# Reshaping a minibinder for an Agrococcus protein

The target is an unannotated protein from Agrococcus sp. SL85, or possibly one domain of it: MDALINAAPESVVAKPIGTLPALTQDLSLVVSLDVPALELMNTVREGCGELLEDISLTDDYRGSNIAENSKSLTFALRFRAMDRTLTQVEASEARDKAVALASKRFKAEIRA

The starting design is an 88-residue minibinder: SVSLRELGEMALRAVRNGVTKRSYRRMLRELARLVRREGESVMERLYRFLKRRGAPVSYDRKYDIIVLRDYRGRRFALFVSEDDLDDQ

In silico complex, binder last:
């Protein structure tokens, strides 16, 4: 994949092959303290599907501005397609599937 | 305590007028009650009710989740939570 990609010409009207841009979004979910962060992360990964390249937990907030016995977990989501530049709509649709699945499994609520 | 038709009409009103936190929570609660009474077929029947009436709706059969869009383009998902499925 790599040597040919580095040699590929770049033009003002075309995307470089093999270095297509990623789209990054944050997702904050409020769940019960009893929900393991890894289980929630795995559910988010599953719901996002194949467009999700990487997910990481960036914050675990348990402050006074959320419901008692709850925590706010923030994930950084990186989306990339192998064959095209992703649109924000495509990334948001994948993210929405993850939110719906997390809500169904853990009663997760989005916090923006 | 609502029927399939009544729940479908609630969802259609949310599509036309915009979904709110209150209306969304009510729809989820009533969907769970209806599935407990009439079984799992409710999800596909609700989808068909909404689709027949032209709502912008999709149904993910793998996860048993209905996704709707309101007139402003906001997406909302109807499902029965796993806690509600474990009901005695």
């Amino acid at each position: 994949m790599d040597a040919l990609i580095n040699a590929a010409p770049e033009s003002v009207v075309a995307k470089p092959i093999g270095t297509l841009p990623a789209l990054t979004q944050d997702l904050s979910l409020v769940v019960s303290l009893d929900v393991p962060a890894l289980e929630l992360m795995n559910t988010v990964r599953e719901g996002c599907g194949e467009l999700l390249e990487d997910i990481s937990l960036t914050d675990d907030y348990r402050g006074s501005n959320i419901a008692e016995n709850s925590k706010s977990l923030t994930f950084a989501l990186r989306f990339r397609a192998m064959d095209r530049t992703l649109t924000q709509v495509e990334a948001s649709e994948a993210r929405d599937k993850a939110v719906a699945l997390a809500s169904k499994r853990f009663k997760a609520e989005i916090r923006a | 305590s609502v029927s399939l038709r009544e729940l479908g009409e609630m969802a259609l009103r949310a599509v036309r007028n915009g979904v709110t936190k209150r209306s969304y929570r009510r729809m989820l609660r009533e969907l769970a009650r209806l599935v407990r009474r009439e079984g799992e077929s409710v999800m596909e029947r609700l989808y068909r009710f909404l689709k027949r009436r032209g709502a912008p709706v999709s149904y993910d059969r793998k996860y048993d989740i209905i996704v709707l869009r309101d007139y402003r383009g906001r997406r909302f998902a109807l499902f029965v939570s796993e806690d509600d499925l474990d009901d005695q």

The site is a mostly helical surface. The target's hydrophobic Ala100 and Leu101 sit among acidic Glu46, Glu93 and Asp96, polar Ser103, and basic Lys97, Lys104, Arg105 and, on a loop, Lys107. All structures and binding changes here are computed predictions, not measurements.

## Round 1

Is complex formation favoured or disfavoured by Y24D, R52S and S81P? Strongly disfavoured, the prediction says. The binder's helical Tyr24 and Arg52 have no stable target contact, and loop residue Ser81 only grazes target Lys104 and Lys107. The variant cannot be placed reliably, which these contacts do not explain.

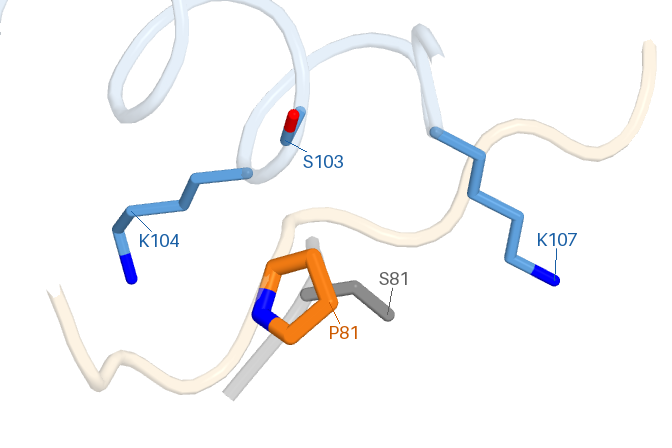
S81P overlaid on the earlier pose, with the old side chain gray, the new one orange, and target Ser103, Lys104 and Lys107 blue. In every panel, a dashed line is a polar contact in that particular model; some don't hold up in repeat predictions, and the text doesn't count them.

## Round 2

Do Y63H, R75N and S81P cost us any binding? No, predicted binding improves, and all three carry forward. In a binder loop, His63 keeps tyrosine's hydrogen bond to target Glu46 and contact with Leu101, adding a backbone hydrogen bond to Lys104. On strand 3, Asn75 replaces arginine's salt bridge to target Asp96 with a hydrogen bond and packing. Binder Val80 and Asp83 lose their bonds to the target. Smaller side chains may seat better, but no swap can claim sole credit.

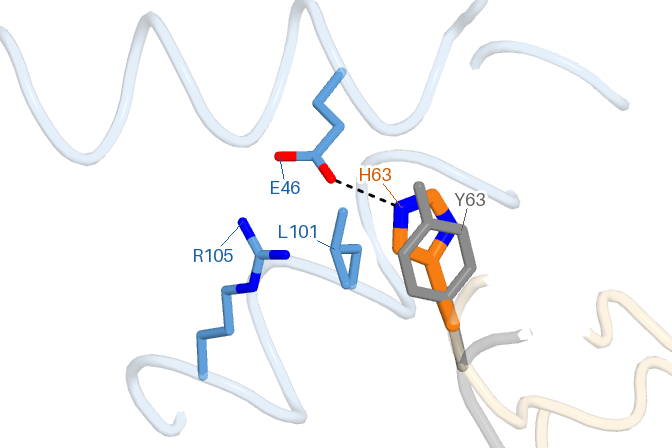
Y63H beside target Glu46, Leu101 and Arg105.

## Round 3

Does P81E improve complementarity at the interface? No, predicted binding worsens sharply. Binder Pro81 only brushes target Lys104, and glutamate finds no lasting partner. Proline restricts backbone motion, so its value may lie in shaping the loop.

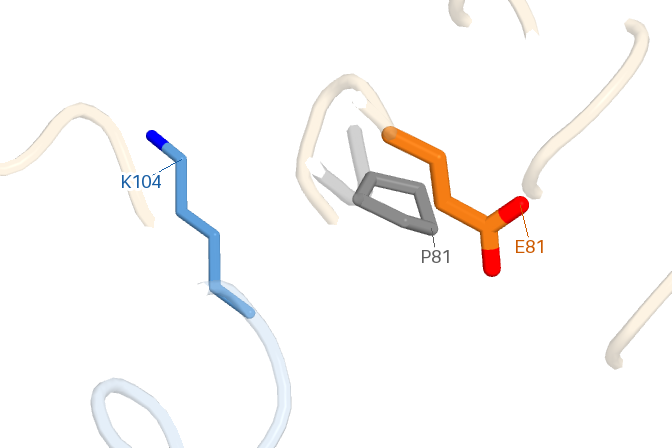
P81E beside target Lys104.

## Round 4

Is complex formation favoured or disfavoured by V67M? Strongly favoured in the model, so the swap joins the best design so far. Valine on binder strand 2 makes no stable target contact, whereas methionine rests against target Asp96. Its longer, flexible chain probably fills a gap. Binder Asp83 also regains its packing and salt bridge with target Lys107.

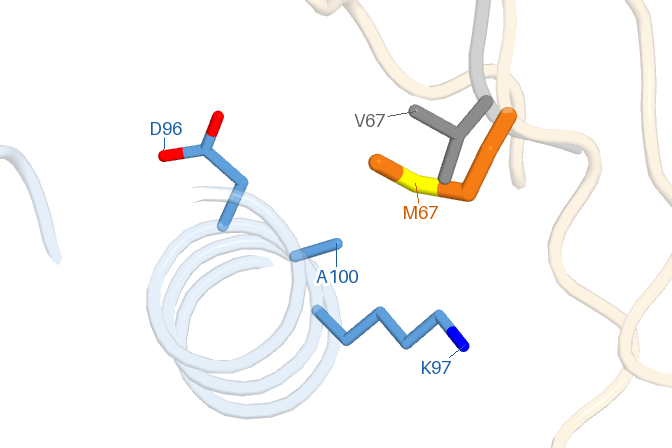
V67M with target Asp96, Lys97 and Ala100.

## Round 5

Do R69M, F79Y and D83S cost us anything? Yes, predicted binding falls. Binder Tyr79 keeps phenylalanine's contacts, but two salt bridges disappear: from Arg69 on strand 2 to target Glu93, and from Asp83 on helix 4 to target Lys107. Neutralising those positions plausibly contributes.

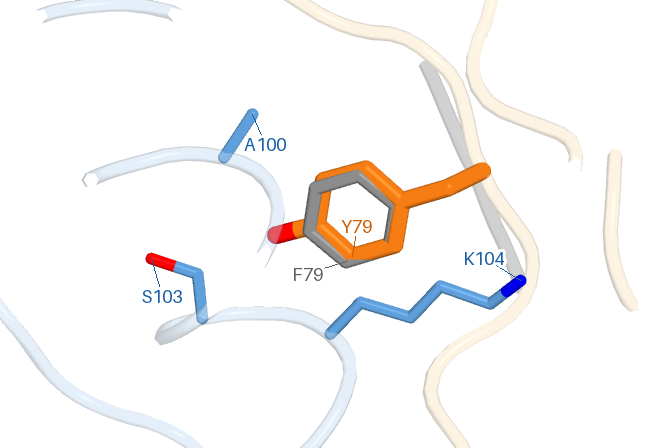
F79Y with target Ala100, Ser103 and Lys104.

## Round 6

Do N75Q, A77L and V80S improve the fit? No, modelled binding is far weaker. Binder Asn75 and Ala77 had rested against target Asp96 and Ala100; now the binder sits differently, with none of the three positions engaged. Larger side chains may crowd strand 3.

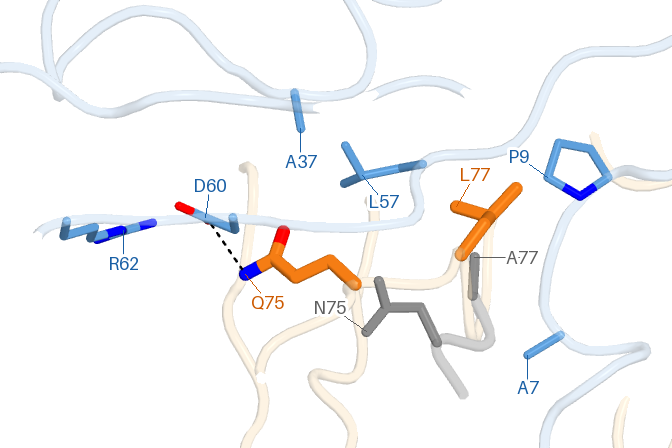
N75Q and A77L, with the old binder overlaid on the new pose, near target Ala7, Pro9, Ala37, Leu57, Asp60 and Arg62.

## Round 7

Do D64E, A77F and E82Y favour or disfavour the complex? They are predicted to disfavour it. Binder positions 64 and 82 keep their backbone hydrogen bonds to target Lys104. Phe77 spreads beyond target Ala100 to Asp96 and Lys97, while binder Met67 and Asn75 stop packing against Asp96. The ring may displace useful neighbours.

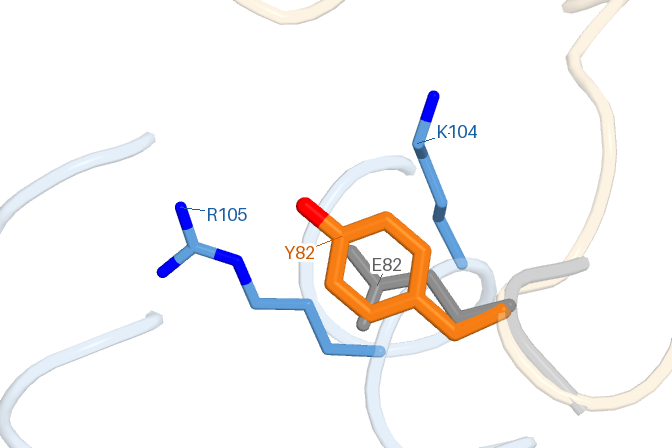
E82Y beside target Lys104 and Arg105.

## Round 8

Do A77K, E82D and D83S cost us binding? Yes, the computed loss is large. These positions leave target Ala100, Lys104, Arg105 and Lys107 as the binder relocates. Lys77 pairs with target Glu68, and Asp82 with target Arg62 and Lys71, though near the like-charged Asp60. New salt bridges need not mean a better interface.

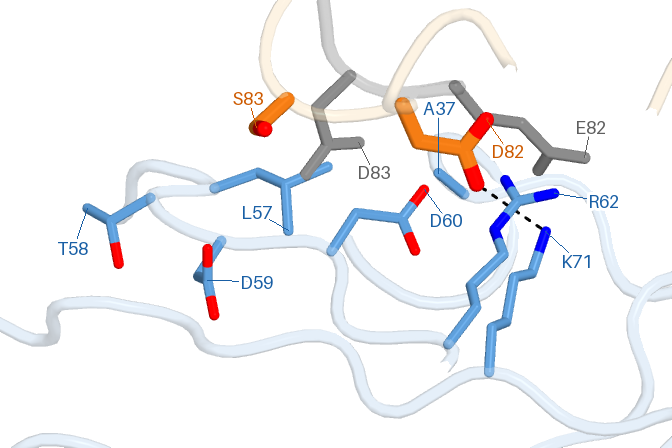
E82D and D83S, with the old binder overlaid on the new pose, near target Ala37, Leu57, Thr58, Asp59, Asp60, Arg62 and Lys71.

## Round 9

Does E82S improve complementarity? No, predicted binding is about unchanged, and Glu82 stays. Serine on binder helix 4 gives up packing against target Lys104 and Arg105, but keeps the backbone-to-backbone hydrogen bond with Lys104 and adds another to that backbone. The trade seems even.

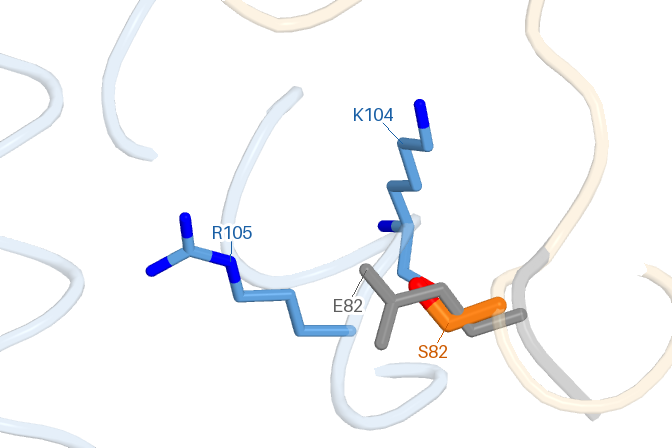
E82S beside target Lys104 and Arg105.

## Round 10

Is complex formation favoured or disfavoured by K62Y, R69L and A77L? Heavily disfavoured in the prediction, with no dependable placement. Binder Lys62 only skims target Glu46, so the likelier causes are removing Arg69's charge opposite target Glu93 and forcing leucine against Ala100.

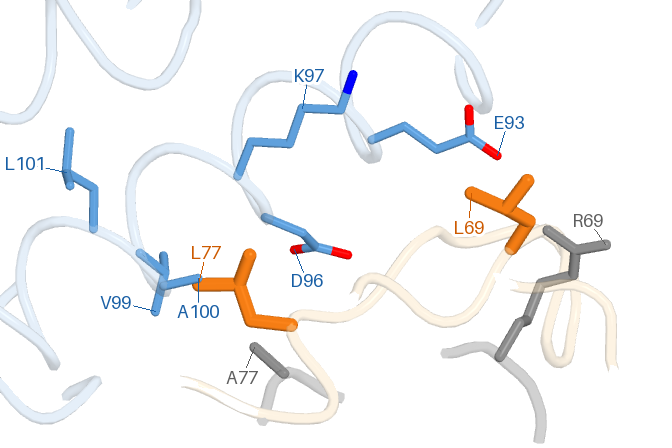
R69L and A77L overlaid on the earlier pose, with target Glu93, Asp96, Lys97, Val99, Ala100 and Leu101.

## Round 11

Do L12I, M67L and P81D cost us anything? Yes, expected binding drops. Binder position 12 stays out of contact, and Leu67 still meets target Asp96. Asp81 gains a salt bridge to target Lys107, but neighbouring Glu82 loses its hold on Lys104 and Arg105. Removing proline may rearrange this stretch.

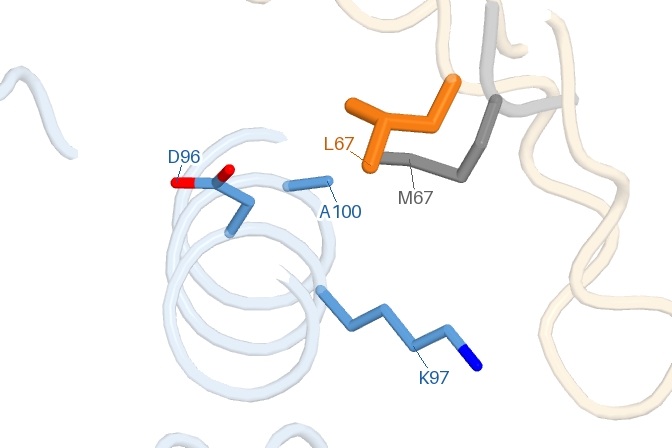
M67L with target Asp96, Lys97 and Ala100.

## Round 12

Do K62R, H63K and I65E improve the fit? No, predicted binding is much worse, and the binder's placement is uncertain. Ile65 on binder strand 2 had covered target Ala100, Leu101 and Lys104, a largely nonpolar patch where burying glutamate is probably costly. Lysine also lacks the ring that His63 rests against target Glu46 and Leu101.

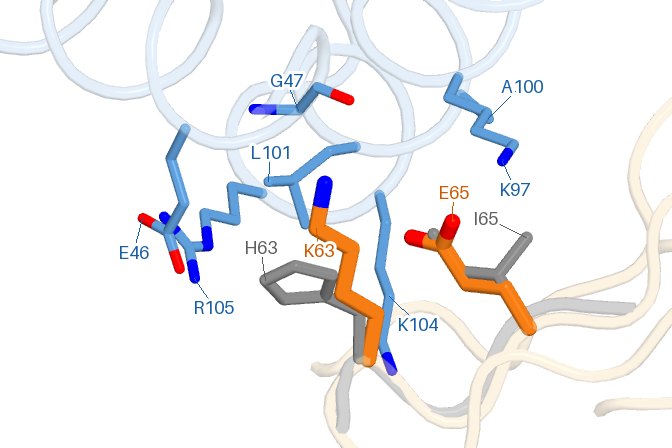
H63K and I65E overlaid on the earlier pose, with target Glu46, Gly47, Lys97, Ala100, Leu101, Lys104 and Arg105.

## Round 13

Do D64A, F79D and P81W favour or disfavour the complex? They strongly disfavour it in the model, which finds no trustworthy arrangement. Binder Asp64 bonds through its backbone, which alanine could also do. Losing Phe79's ring against target Ser103 and Lys104, or the loop's proline, seems more damaging.

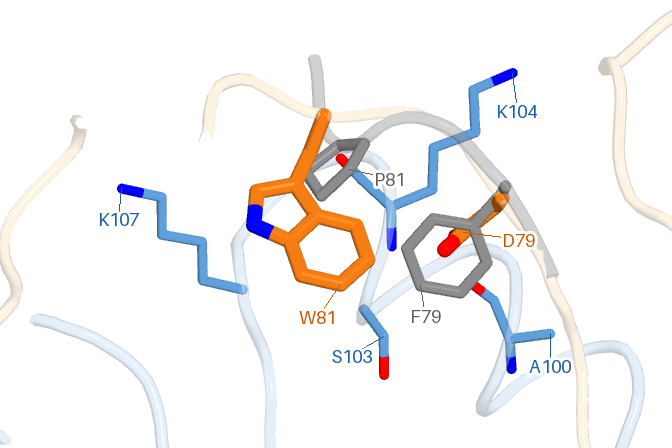
F79D and P81W overlaid on the earlier pose, with target Ala100, Ser103, Lys104 and Lys107.

## Round 14

Does F79Y alone cost us binding? Yes, predicted binding weakens. Both rings lie against target Ser103 and Lys104, so the contacts offer no explanation. Perhaps the added hydroxyl sheds water without finding a partner.

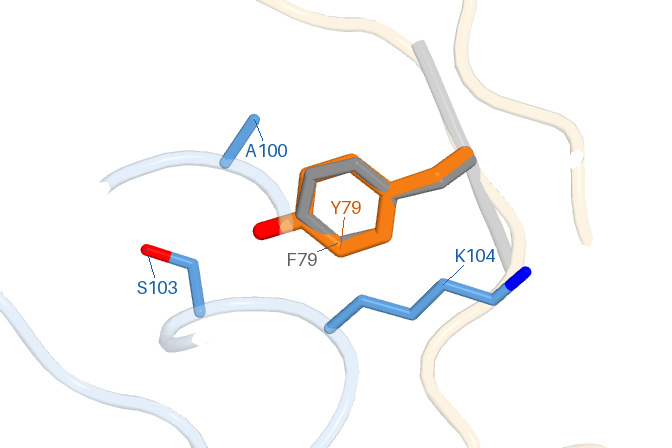
F79Y with target Ala100, Ser103 and Lys104.

## Round 15

Do D64N, I65V and P81L improve complementarity? No, computed binding falls steeply. Leu81 gains packing against target Lys104 and Lys107, but Asn64 loses the backbone hydrogen bond to Lys104. Val65, one carbon smaller, loses target Leu101 and scarcely reaches Ala100 and Lys104. Strand 2 appears to loosen.

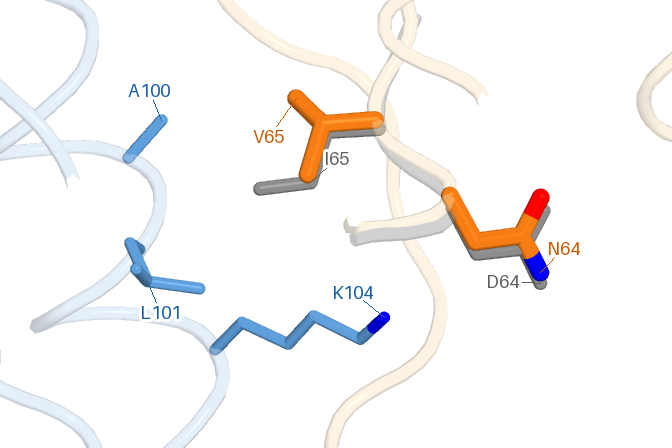
I65V and D64N with target Ala100, Leu101 and Lys104.

## Round 16

Is complex formation favoured or disfavoured by M67I? Disfavoured, by prediction. The side chain now touches target Lys97 instead of Asp96. Like the original valine, isoleucine branches beside the backbone and probably lacks the reach this position needs.

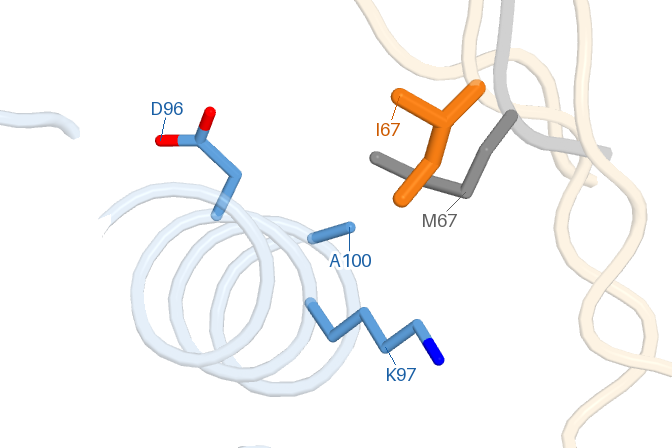
M67I with target Asp96, Lys97 and Ala100.

## Round 17

Do L28K, H63Y and M67W cost us anything? Yes, modelled binding declines. Lys28 on binder helix 2 just grazes target Ser103, and Tyr63 loses the backbone bond to target Lys104. Trp67 spans target Asp96, Lys97 and Ala100, and binder Phe79 gains Ala100, but Asn75 lets go of Asp96 and Ile65 of Leu101. Extra bulk may prop the surfaces apart.

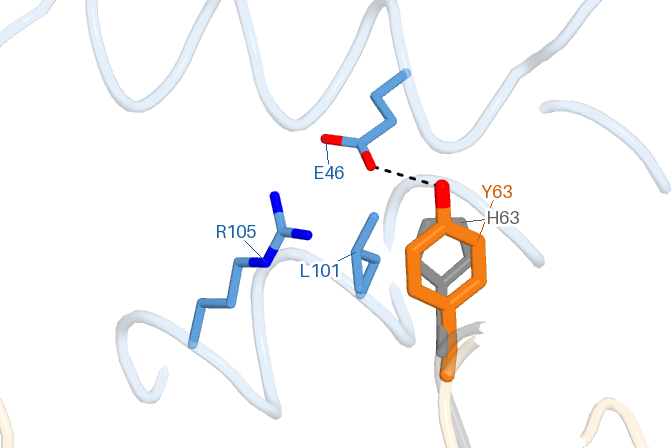
H63Y beside target Glu46, Leu101 and Arg105.

## Round 18

Does F79W improve the fit? No, predicted binding worsens. Tryptophan adds contact with target Ala100, binder Met67 reaches Lys97, and Val80 gains a backbone bond to Lys104. Binder Asp83 stops packing against target Lys107, which hardly explains the result by itself.

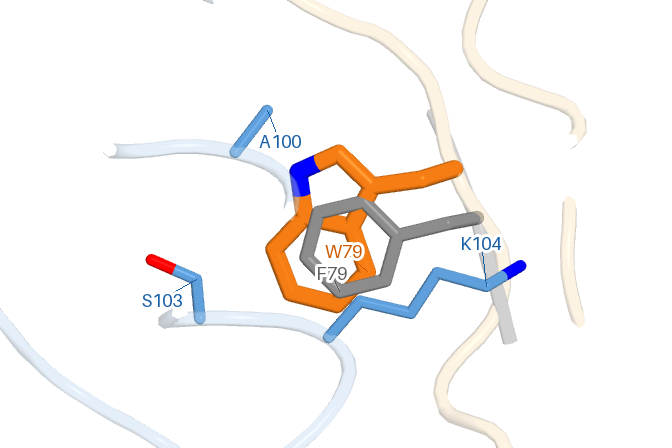
F79W with target Ala100, Ser103 and Lys104.

## Round 19

Is complex formation favoured or disfavoured by N75T, E82I and D83S? Greatly disfavoured in the prediction, leaving no reliable structure of the complex. Threonine may be too short to copy Asn75's hydrogen bond to target Asp96. The other swaps strip two negative charges from beside target Lys104, Arg105 and Lys107.

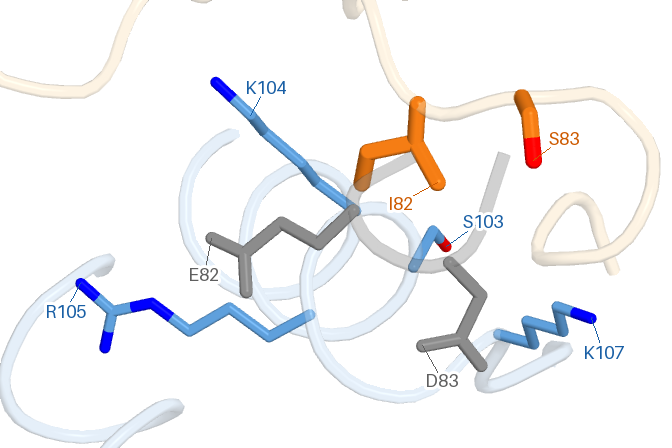
E82I and D83S overlaid on the earlier pose, with target Ser103, Lys104, Arg105 and Lys107.

## What this target wants

The best design overall comes from round 4, carries Y63H, V67M, R75N and S81P, and is predicted to bind far better than the start, with a confidently modelled interface: SVSLRELGEMALRAVRNGVTKRSYRRMLRELARLVRREGESVMERLYRFLKRRGAPVSYDRKHDIIMLRDYRGRNFALFVPEDDLDDQ

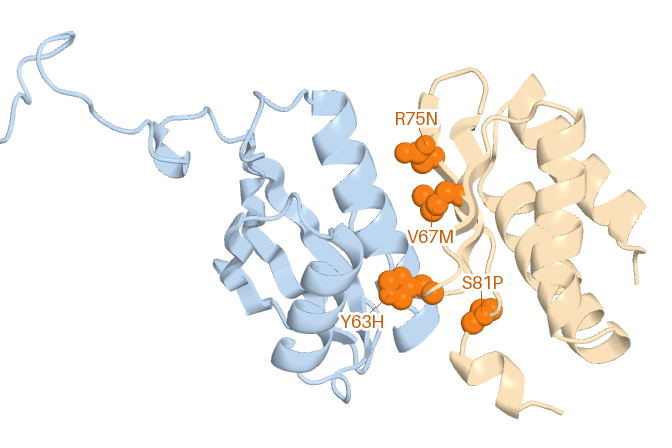
The final complex, with the target pale blue, the binder pale orange, and side chains changed from the start as orange spheres.

The predictions favour closely fitted nonpolar side chains along the target's surface from Asp96 to Lys104: the binder's Ile65, a small Ala77, Phe79's plain ring and a long, flexible Met67, the one gain traced to a single swap.

Around these, they favour polar His63 facing target Glu46 and Asn75 facing Asp96, with charged Arg69 and Asp83 pairing with target Glu93 and Lys107. Binder positions 63, 64 and 82 hold target Lys104 through backbone hydrogen bonds, and Pro81 probably steadies the nearby loop. Position 82 tolerates serine.

The predictions argue against valine or isoleucine at 67, larger rings at 79 and glutamate at 81. Less certainly, since those swaps came in groups, they also discourage bulk at 77, a shorter or charged residue at 65, and neutralising either salt bridge.